The target is the ATP-dependent Clp protease adapter protein ClpS from Kocuria.

Target sequence: MSTSAAPAPVLAPGVLVSAAPAESPTVAREDQAATAMNVPWNVVVWDDPVNLMSYVVYVFRAHFGYSDAKARTLMLEVHHSGRSIVFTGSLEEAEAHVSSLHGYGLWATYEKAGEN

Starting minibinder: RSRREEYEKELKETLRMMIKLRKKSKARFFNDDDDDDDDDDFDEDDEELWFMLKRRYNELRRKLRELAA

Backbone model:
């Protein structure tokens, strides 16, 4: 009977937290959303116990076009710190990247830069 | 639903094998970058097994979601 809380949601769901839909929104909310819209969004990849380190490097190179050295650096940050910011940009860009990273099978989320 | 225990058991074993292969790959990643031809190192057979296990793991998770629905 258990459990929606499946024990190892490896390719889970960290699935795109549906961020507020106001990515790259209209300029009408400039004061409130200007801070939000002008603050970049970070794409974060989280360490997981099943994906090969070489596969993570491959994904960073294939998806982002990063050099081998940069991809390895980011992967090592994921490993050592548990997470790494692998891309920073608009909300729309961050959402697209997280979706693609989920398609590769990585655990990825997005968050506003400068937030917790 | 009655197959749930079989799927859960297989899922755990699949995960254990994937984690093992990742640890083996990690050791090669940090220790043998200069010379990669060591027989105990992570090789193409290990990589192929890892991809097979990844595919099976995802399939088992889907089956368990279907049983829970």
């Amino acid at each position: 009977m258990s459990t929606s809380a499946a024990p190892a949601p490896v390719l889970a769901p960290g699935v795109l937290v549906s961020a507020a839909p106001a990515e790259s929104p209209t300029v009408a909310r400039e004061d409130q959303a200007a801070t939000a819209m002008n603050v970049p969004w970070n794409v974060v990849v989280w360490d997981d116990p099943v994906n090969l380190m070489s596969y993570v490097v491959y994904v960073f190179r294939a998806h982002f076009g990063y050099s081998d050295a940069k991809a390895r650096t980011l992967m090592l940050e994921v490993h050592h710190s548990g997470r790494s910011i692998v891309f920073t940009g608009s909300l729309e860009e961050a959402e697209a990247h997280v979706s693609s990273l989920h398609g590769y099978g990585l655990w990825a989320t997005y968050e506003k830069a400068g937030e917790n | 639903r009655s197959r749930r225990e079989e799927y859960e058991k297989e899922l755990k074993e699949t995960l254990r094998m994937m984690i093992k292969l990742r640890k083996k790959s990690k050791a090669r990643f940090f220790n043998d970058d200069d010379d990669d031809d060591d027989d105990d190192d992570f090789d193409e057979d290990d990589e192929e097994l890892w991809f097979m296990l990844k595919r099976r793991y995802n399939e088992l998770r889907r089956k368990l979601r279907e049983l829970a629905a």

The structures and effects described here are computed predictions, and none has been checked by experiment.

The first variant makes Y57F and R61Y in the binder's second helix, where neither original residue has a steady contact with the target. Predicted affinity is essentially unchanged, and the starting design remains the incumbent. The pose shifts, but neither new ring finds a lasting partner.

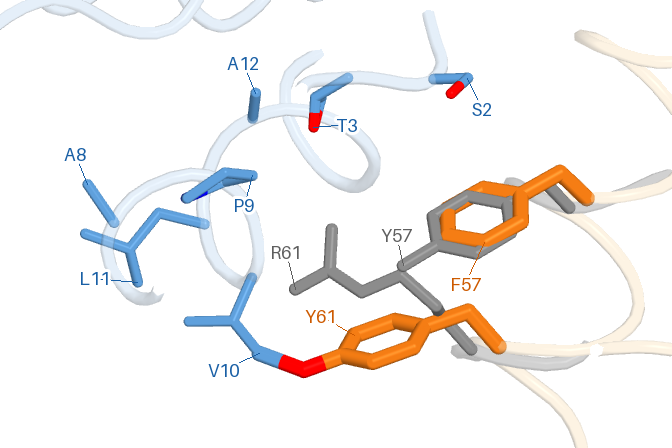
R61Y and Y57F with target residues S2, T3 and A8 to A12; in close-ups, old side chains are gray, new ones orange and target residues blue. Dashes in these pictures mark polar contacts in a single prediction; some don't hold up in repeat predictions, and the text doesn't count them.

E8Q, I19V and F29T alter the first helix. E8 has no steady partner, I19 rests on the target's P49, and F29 lies against the target's V57, R72 and M75. Predicted affinity falls sharply, and the edits are dropped. No reliable pose emerges. Shrinking both hydrophobic side chains probably removes useful packing, though the edits cannot be judged separately.

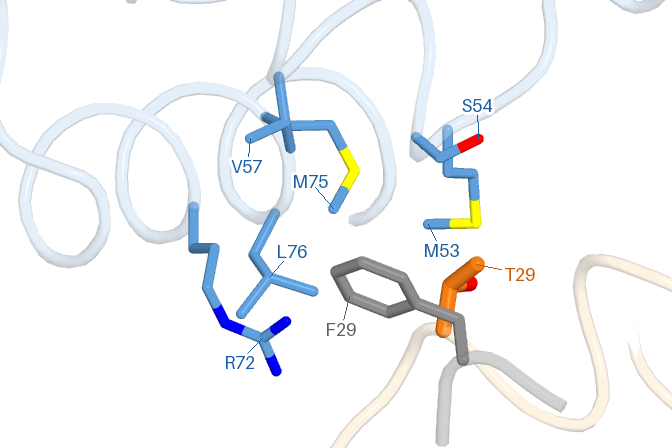
F29T with target M53, S54, V57, R72, M75 and L76, the variant laid onto the earlier pose.

K26E and F30W change neighbors on one face of that helix. Both original residues touch the target's M53 and H79, and F30 also reaches L76. The pair lowers predicted affinity and is discarded. The model cannot place this variant with confidence; a carboxylate may suit this largely nonpolar patch poorly, or the indole may be too bulky.

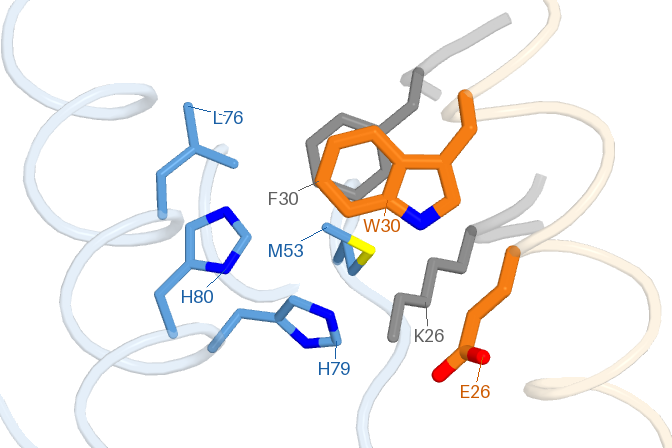
F30W and K26E with target M53, L76, H79 and H80.

The next variant combines F30T, D33T and K54A. F30 covers the patch just described, D33 is a loop residue with no steady contact, and K54, in the second helix, hydrogen-bonds to the backbone of the target's Y104. Predicted affinity falls, so the incumbent stands. The pose is uncertain, but threonine plausibly covers too little of the patch, and alanine cannot supply the side-chain hydrogen bond.

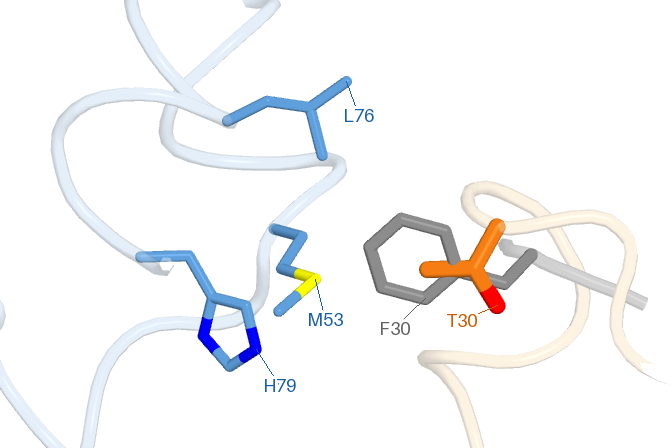
F30T with target M53, L76 and H79.

D33I and K54L put hydrophobic side chains at the same free loop position and in place of the lysine that bonds to target Y104. Again predicted affinity falls, and neither edit is kept. There is no dependable pose to inspect. Leucine, like alanine, has no side-chain donor, which suggests that position 54 needs one, although D33 changes in both variants too.

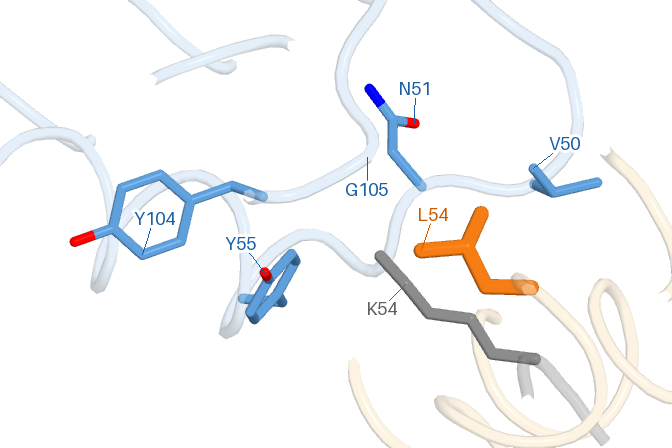
K54L with target V50, N51, Y55, Y104 and G105.

L15F enlarges a first-helix residue that touches the target's V50, while K54H replaces the lysine reaching the Y104 backbone. Predicted affinity rises, and this variant becomes the incumbent. In a shifted pose, F15 covers both P49 and V50 of the target. H54 keeps the Y104 bond, adds one to target N51 and leans on target Y55. Either ring may contribute, phenylalanine through its broader surface and histidine by combining hydrogen bonding with packing.

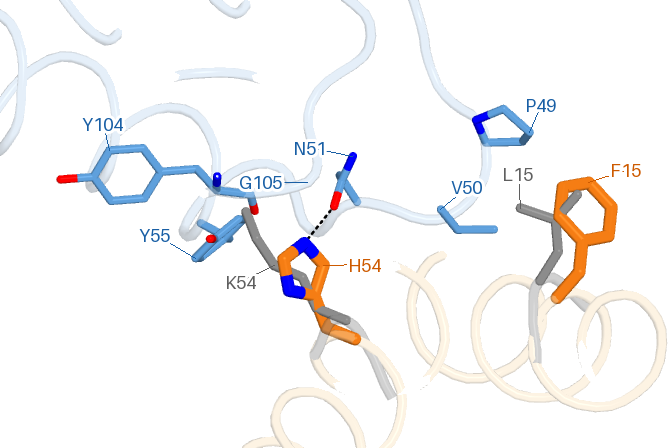
K54H and L15F with target P49, V50, N51, Y55, Y104 and G105, the old binder laid onto the new pose.

F42V and R65E follow. F42, in the binder's long loop, sits against the target's L52, while R65 in the second helix has no steady contact. The result is a steep fall in predicted affinity, and the incumbent is retained. No convincing pose is found. Valine may be too short to cover L52, and the charge reversal makes an already acidic binder more so.

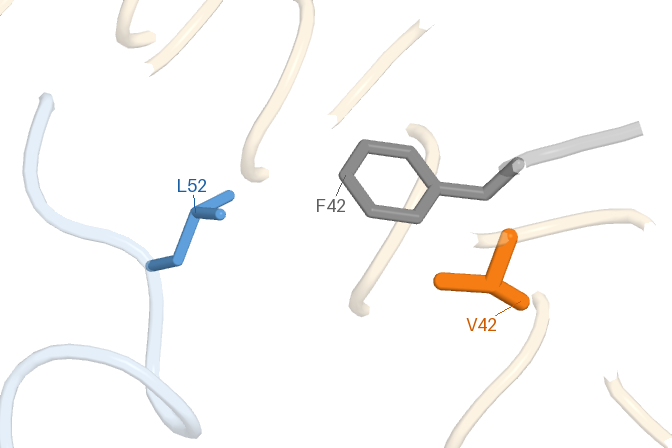
F42V with target L52, the variant laid onto the earlier pose.

Another variant carries S2T, M18L and R22K. S2 is free of the target, and M18 touches target V50. R22 forms a salt bridge with target D47, bonds to the N51 backbone and lies along the loop from P49 to L52. Predicted affinity rises, and all three edits are carried forward. T2 stays free and L18 still meets V50. K22 preserves the salt bridge and N51 bond and adds a bond to the D48 backbone, though it leaves L52, and the binder's H54 loses its Y104 bond. The compact ammonium group may fit this loop's carbonyls better than guanidinium does.

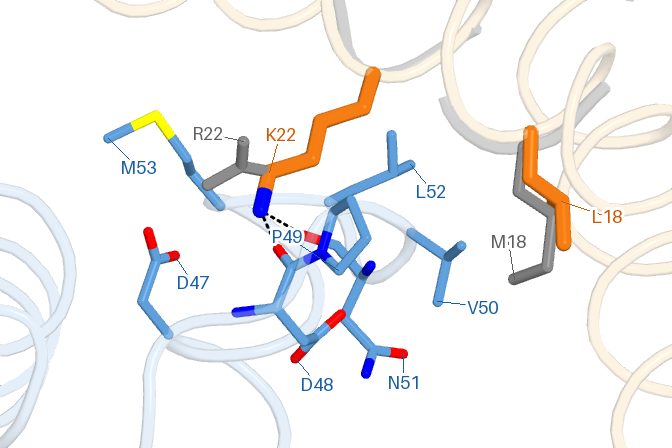
R22K and M18L with target residues D47 to M53.

S25E lengthens a first-helix residue that only grazes the target's L52, and L49E replaces a second-helix residue with no steady partner. With these edits predicted affinity rises, giving a new incumbent. E25 lies against target L52 and M53 and hydrogen-bonds to the backbone of M53 and S54, as well as to the S54 side chain. These residues begin a helix, where exposed backbone NH groups welcome a carboxylate. Such capping is the likely source of the gain, since E49 makes no steady contact.

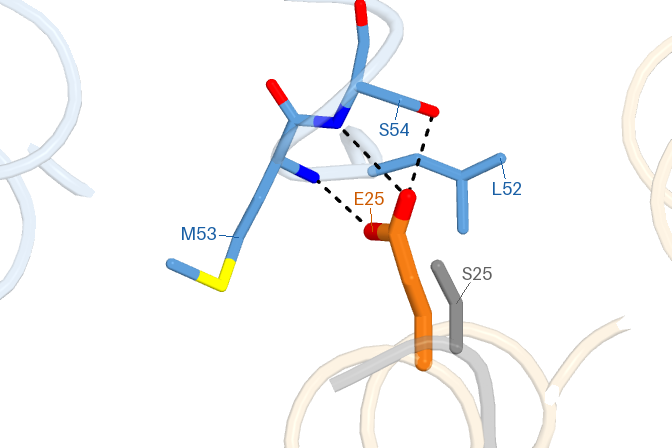
S25E with target L52, M53 and S54.

F29Y, E47F and N58F come next. In the incumbent, F29 touches target M53, E47 has no steady partner, and N58 just brushes target G105. Predicted affinity rises, and the set is adopted. Y29 meets the target's M53 and M75 and hydrogen-bonds to R72. From the second helix, F47 settles against target L52 and F58 against G105, while K22 loses touch with V50. Added aromatic surface probably helps, but no single edit can take the credit.

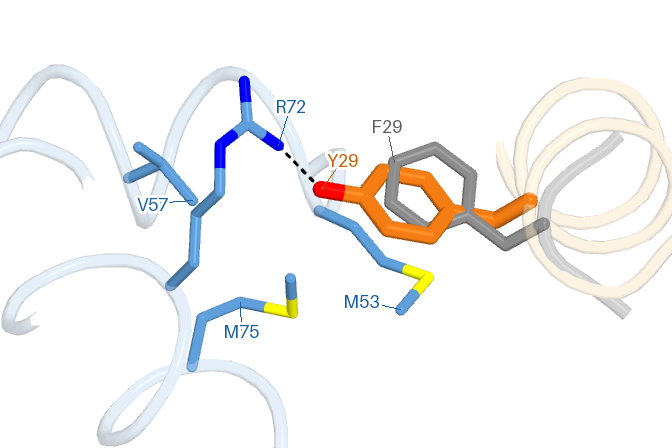
F29Y with target M53, V57, R72 and M75.

W50V and Y57W both change the second helix. W50 hydrogen-bonds to the backbone of the target's V50 and lies against N51, L52 and Y55; Y57 by now also touches target V50. Predicted affinity falls a long way, and the variant is set aside. The new valine still reaches L52 and Y55 but loses N51 and the hydrogen bond, while W57 keeps the tyrosine's contact. F47 slips off target L52, and new contacts from L21, K22 and Y29 do not compensate. Loss of the indole at 50, both a donor and a broad surface, is the likeliest cause.

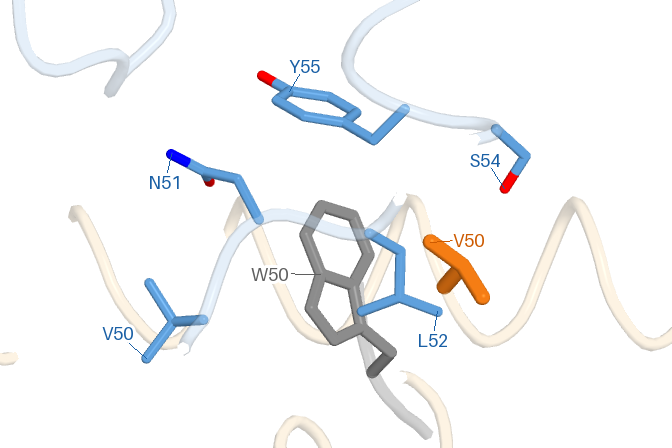
W50V with target V50, N51, L52, S54 and Y55.

Y29I, F30T and W50M each replace an aromatic residue. Y29 engages target M53, M75 and R72; F30 touches M53, L76, H79 and H80; and W50 holds the V50 backbone, N51, L52 and Y55. The fall in predicted affinity is large, and the incumbent stays. The pose becomes unreliable, plausibly because the smaller side chains leave both the target's helical patch and its loop poorly covered.

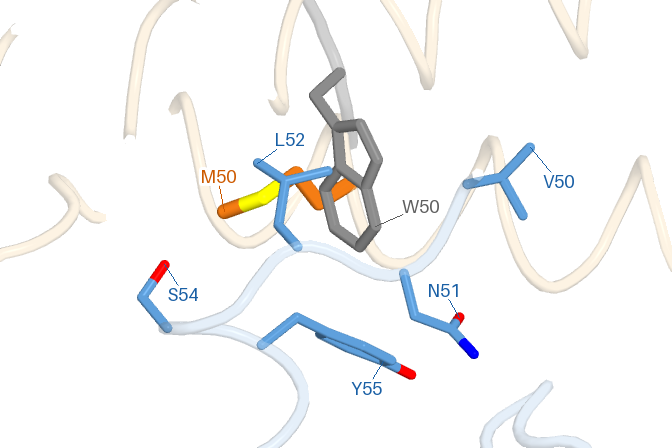
W50M with target V50, N51, L52, S54 and Y55.

In the variant with E6R, F58H and K63L, only F58 starts with a steady partner, the target's G105. Predicted affinity holds about level, and the edits are not kept. H58 maintains that contact, while R6 and L63 have none, so position 58 appears to accept a polar ring as well as a nonpolar one.

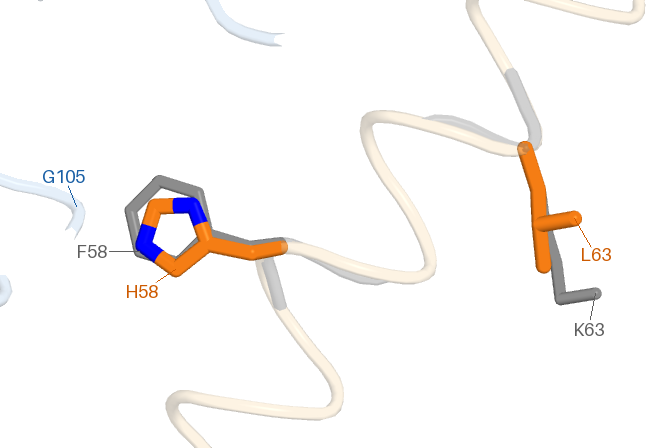
F58H and K63L with target G105, the old binder laid onto the new pose.

K20A, K26I and D43T are tried together. K20 in the first helix and D43 in the loop make no steady contact, whereas K26 lies against target M53 and H79. Predicted affinity rises, and the variant takes over as incumbent. I26 keeps both partners, Y29 now reaches target L76, and A20 and T43 remain free. Isoleucine may supply the packing of lysine's hydrocarbon stem without bringing a charge to this patch.

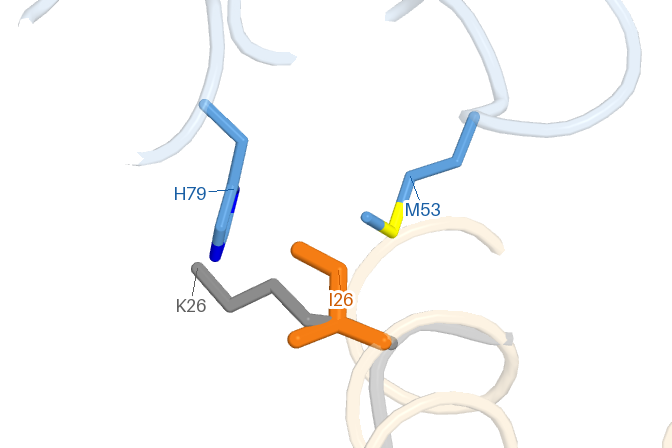
K26I with target M53 and H79.

R16A and R28A trim first-helix arginines that lack steady partners. Predicted affinity scarcely moves, so the incumbent is unchanged. The alanines make no steady contact either, consistent with these positions lying outside the interface.

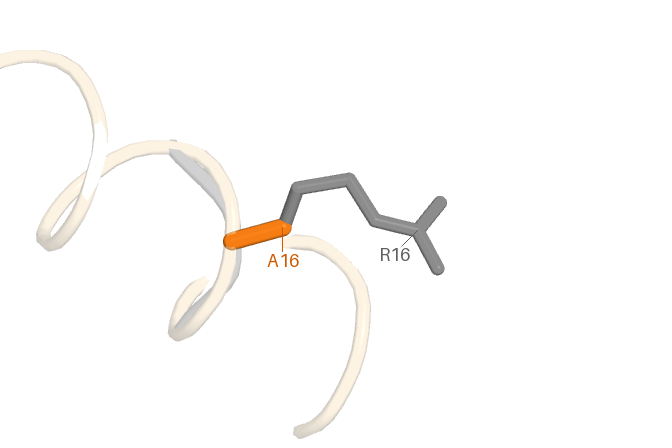
R16A, with the old binder laid onto the new pose and no target residue close enough to be drawn.

I26A, F42Y and F47V alter the isoleucine on target M53 and H79 and both phenylalanines on target L52. Predicted affinity falls heavily, and none is retained. A26 hardly reaches M53 and loses H79, V47 leaves the target, and Y42 still contacts L52. The shortened side chains are the likelier cause, though a cost from the added hydroxyl cannot be excluded.

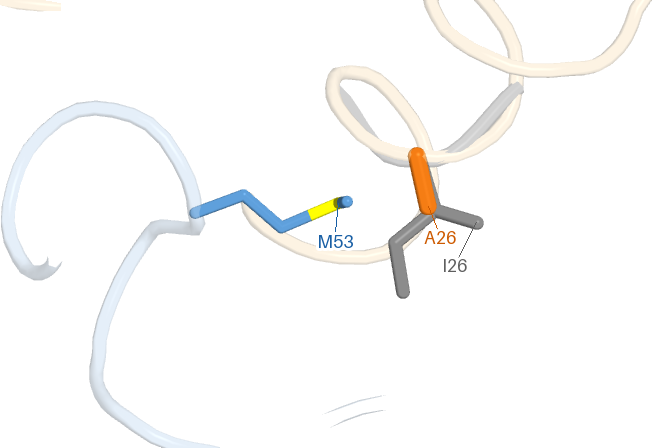
I26A with target M53, the old binder laid onto the new pose.

E6R and E8Q change residues with no steady contacts, and the accompanying H54R replaces the histidine that bonds to target N51 and rests on Y55. A large fall in predicted affinity follows, leaving the incumbent in place. R54 bonds to N51 and to the backbone of target Y104 and G105, but it loses Y55, and F58 comes away from G105. R6 and Q8 stay free. Ring packing may matter more here than extra hydrogen bonds, although E8Q also appeared in an earlier steep fall and could contribute.

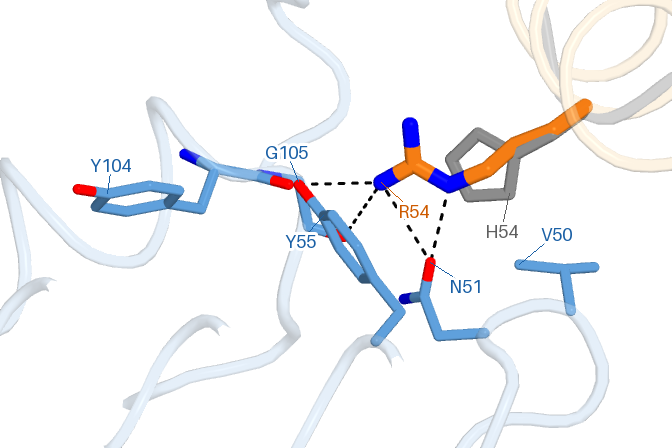
H54R with target V50, N51, Y55, Y104 and G105, the old binder laid onto the new pose.

L18F enlarges the leucine on target V50, and E25W replaces the glutamate that lies against target L52 and bonds to M53 and S54. Predicted affinity falls sharply, and the variant is rejected. No trustworthy pose remains. Tryptophan cannot accept the helix-capping hydrogen bonds, and either ring may crowd the interface.

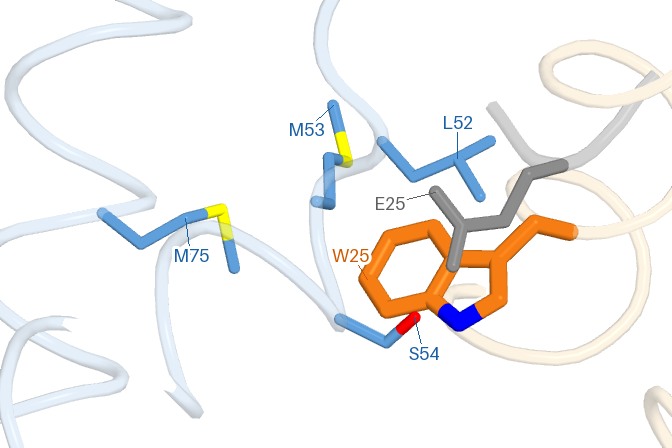
E25W with target L52, M53, S54 and M75.

The best design overall is the incumbent formed by K20A, K26I and D43T, which also carries S2T, L15F, M18L, R22K, S25E, F29Y, E47F, L49E, K54H and N58F. Its interface is modelled with confidence, and its predicted affinity is far above that of the starting design.

Final sequence: RTRREEYEKELKETFRMLIALKKKEIARYFNDDDDDDDDDDFTEDDFEEWFMLHRRYFELRRKLRELAA

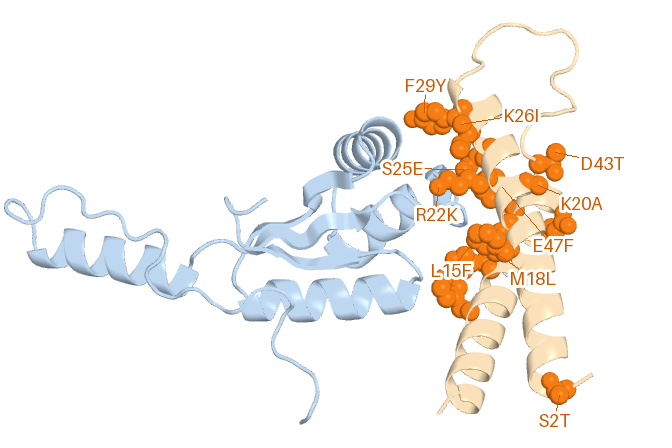
The whole final complex, with the target pale blue, the binder pale orange and side chains that differ from the start as orange spheres.

For this target, the predictions favor a few well-placed polar groups surrounded by hydrophobic packing. The polar anchors are lysine at binder position 22, meeting target D47 and the nearby backbone, and glutamate at 25, capping the helix at M53 and S54. Tryptophan at 50 and histidine at 54 each combine a hydrogen bond to the target's loop with ring contact on Y55.

Around them, the favored binder covers target P49 and V50 with F15, L18, I19 and Y57, and target L52 with F42 and F47. The patch formed by target M53, M75, L76, H79 and H80 suits a sizable aliphatic residue at 26, tyrosine at 29 and phenylalanine at 30. Either phenylalanine or histidine serves at 58, beside target G105.

Because the edits come in groups, the cautions for individual positions are inferences. The predictions disfavor shrinking the aromatics at 29, 30, 42, 47 and 50, placing alanine or glutamate at 26, and using an aliphatic residue or arginine at 54. Extra bulk is no general remedy, since variants with tryptophan at 25 or 30 also lose predicted affinity.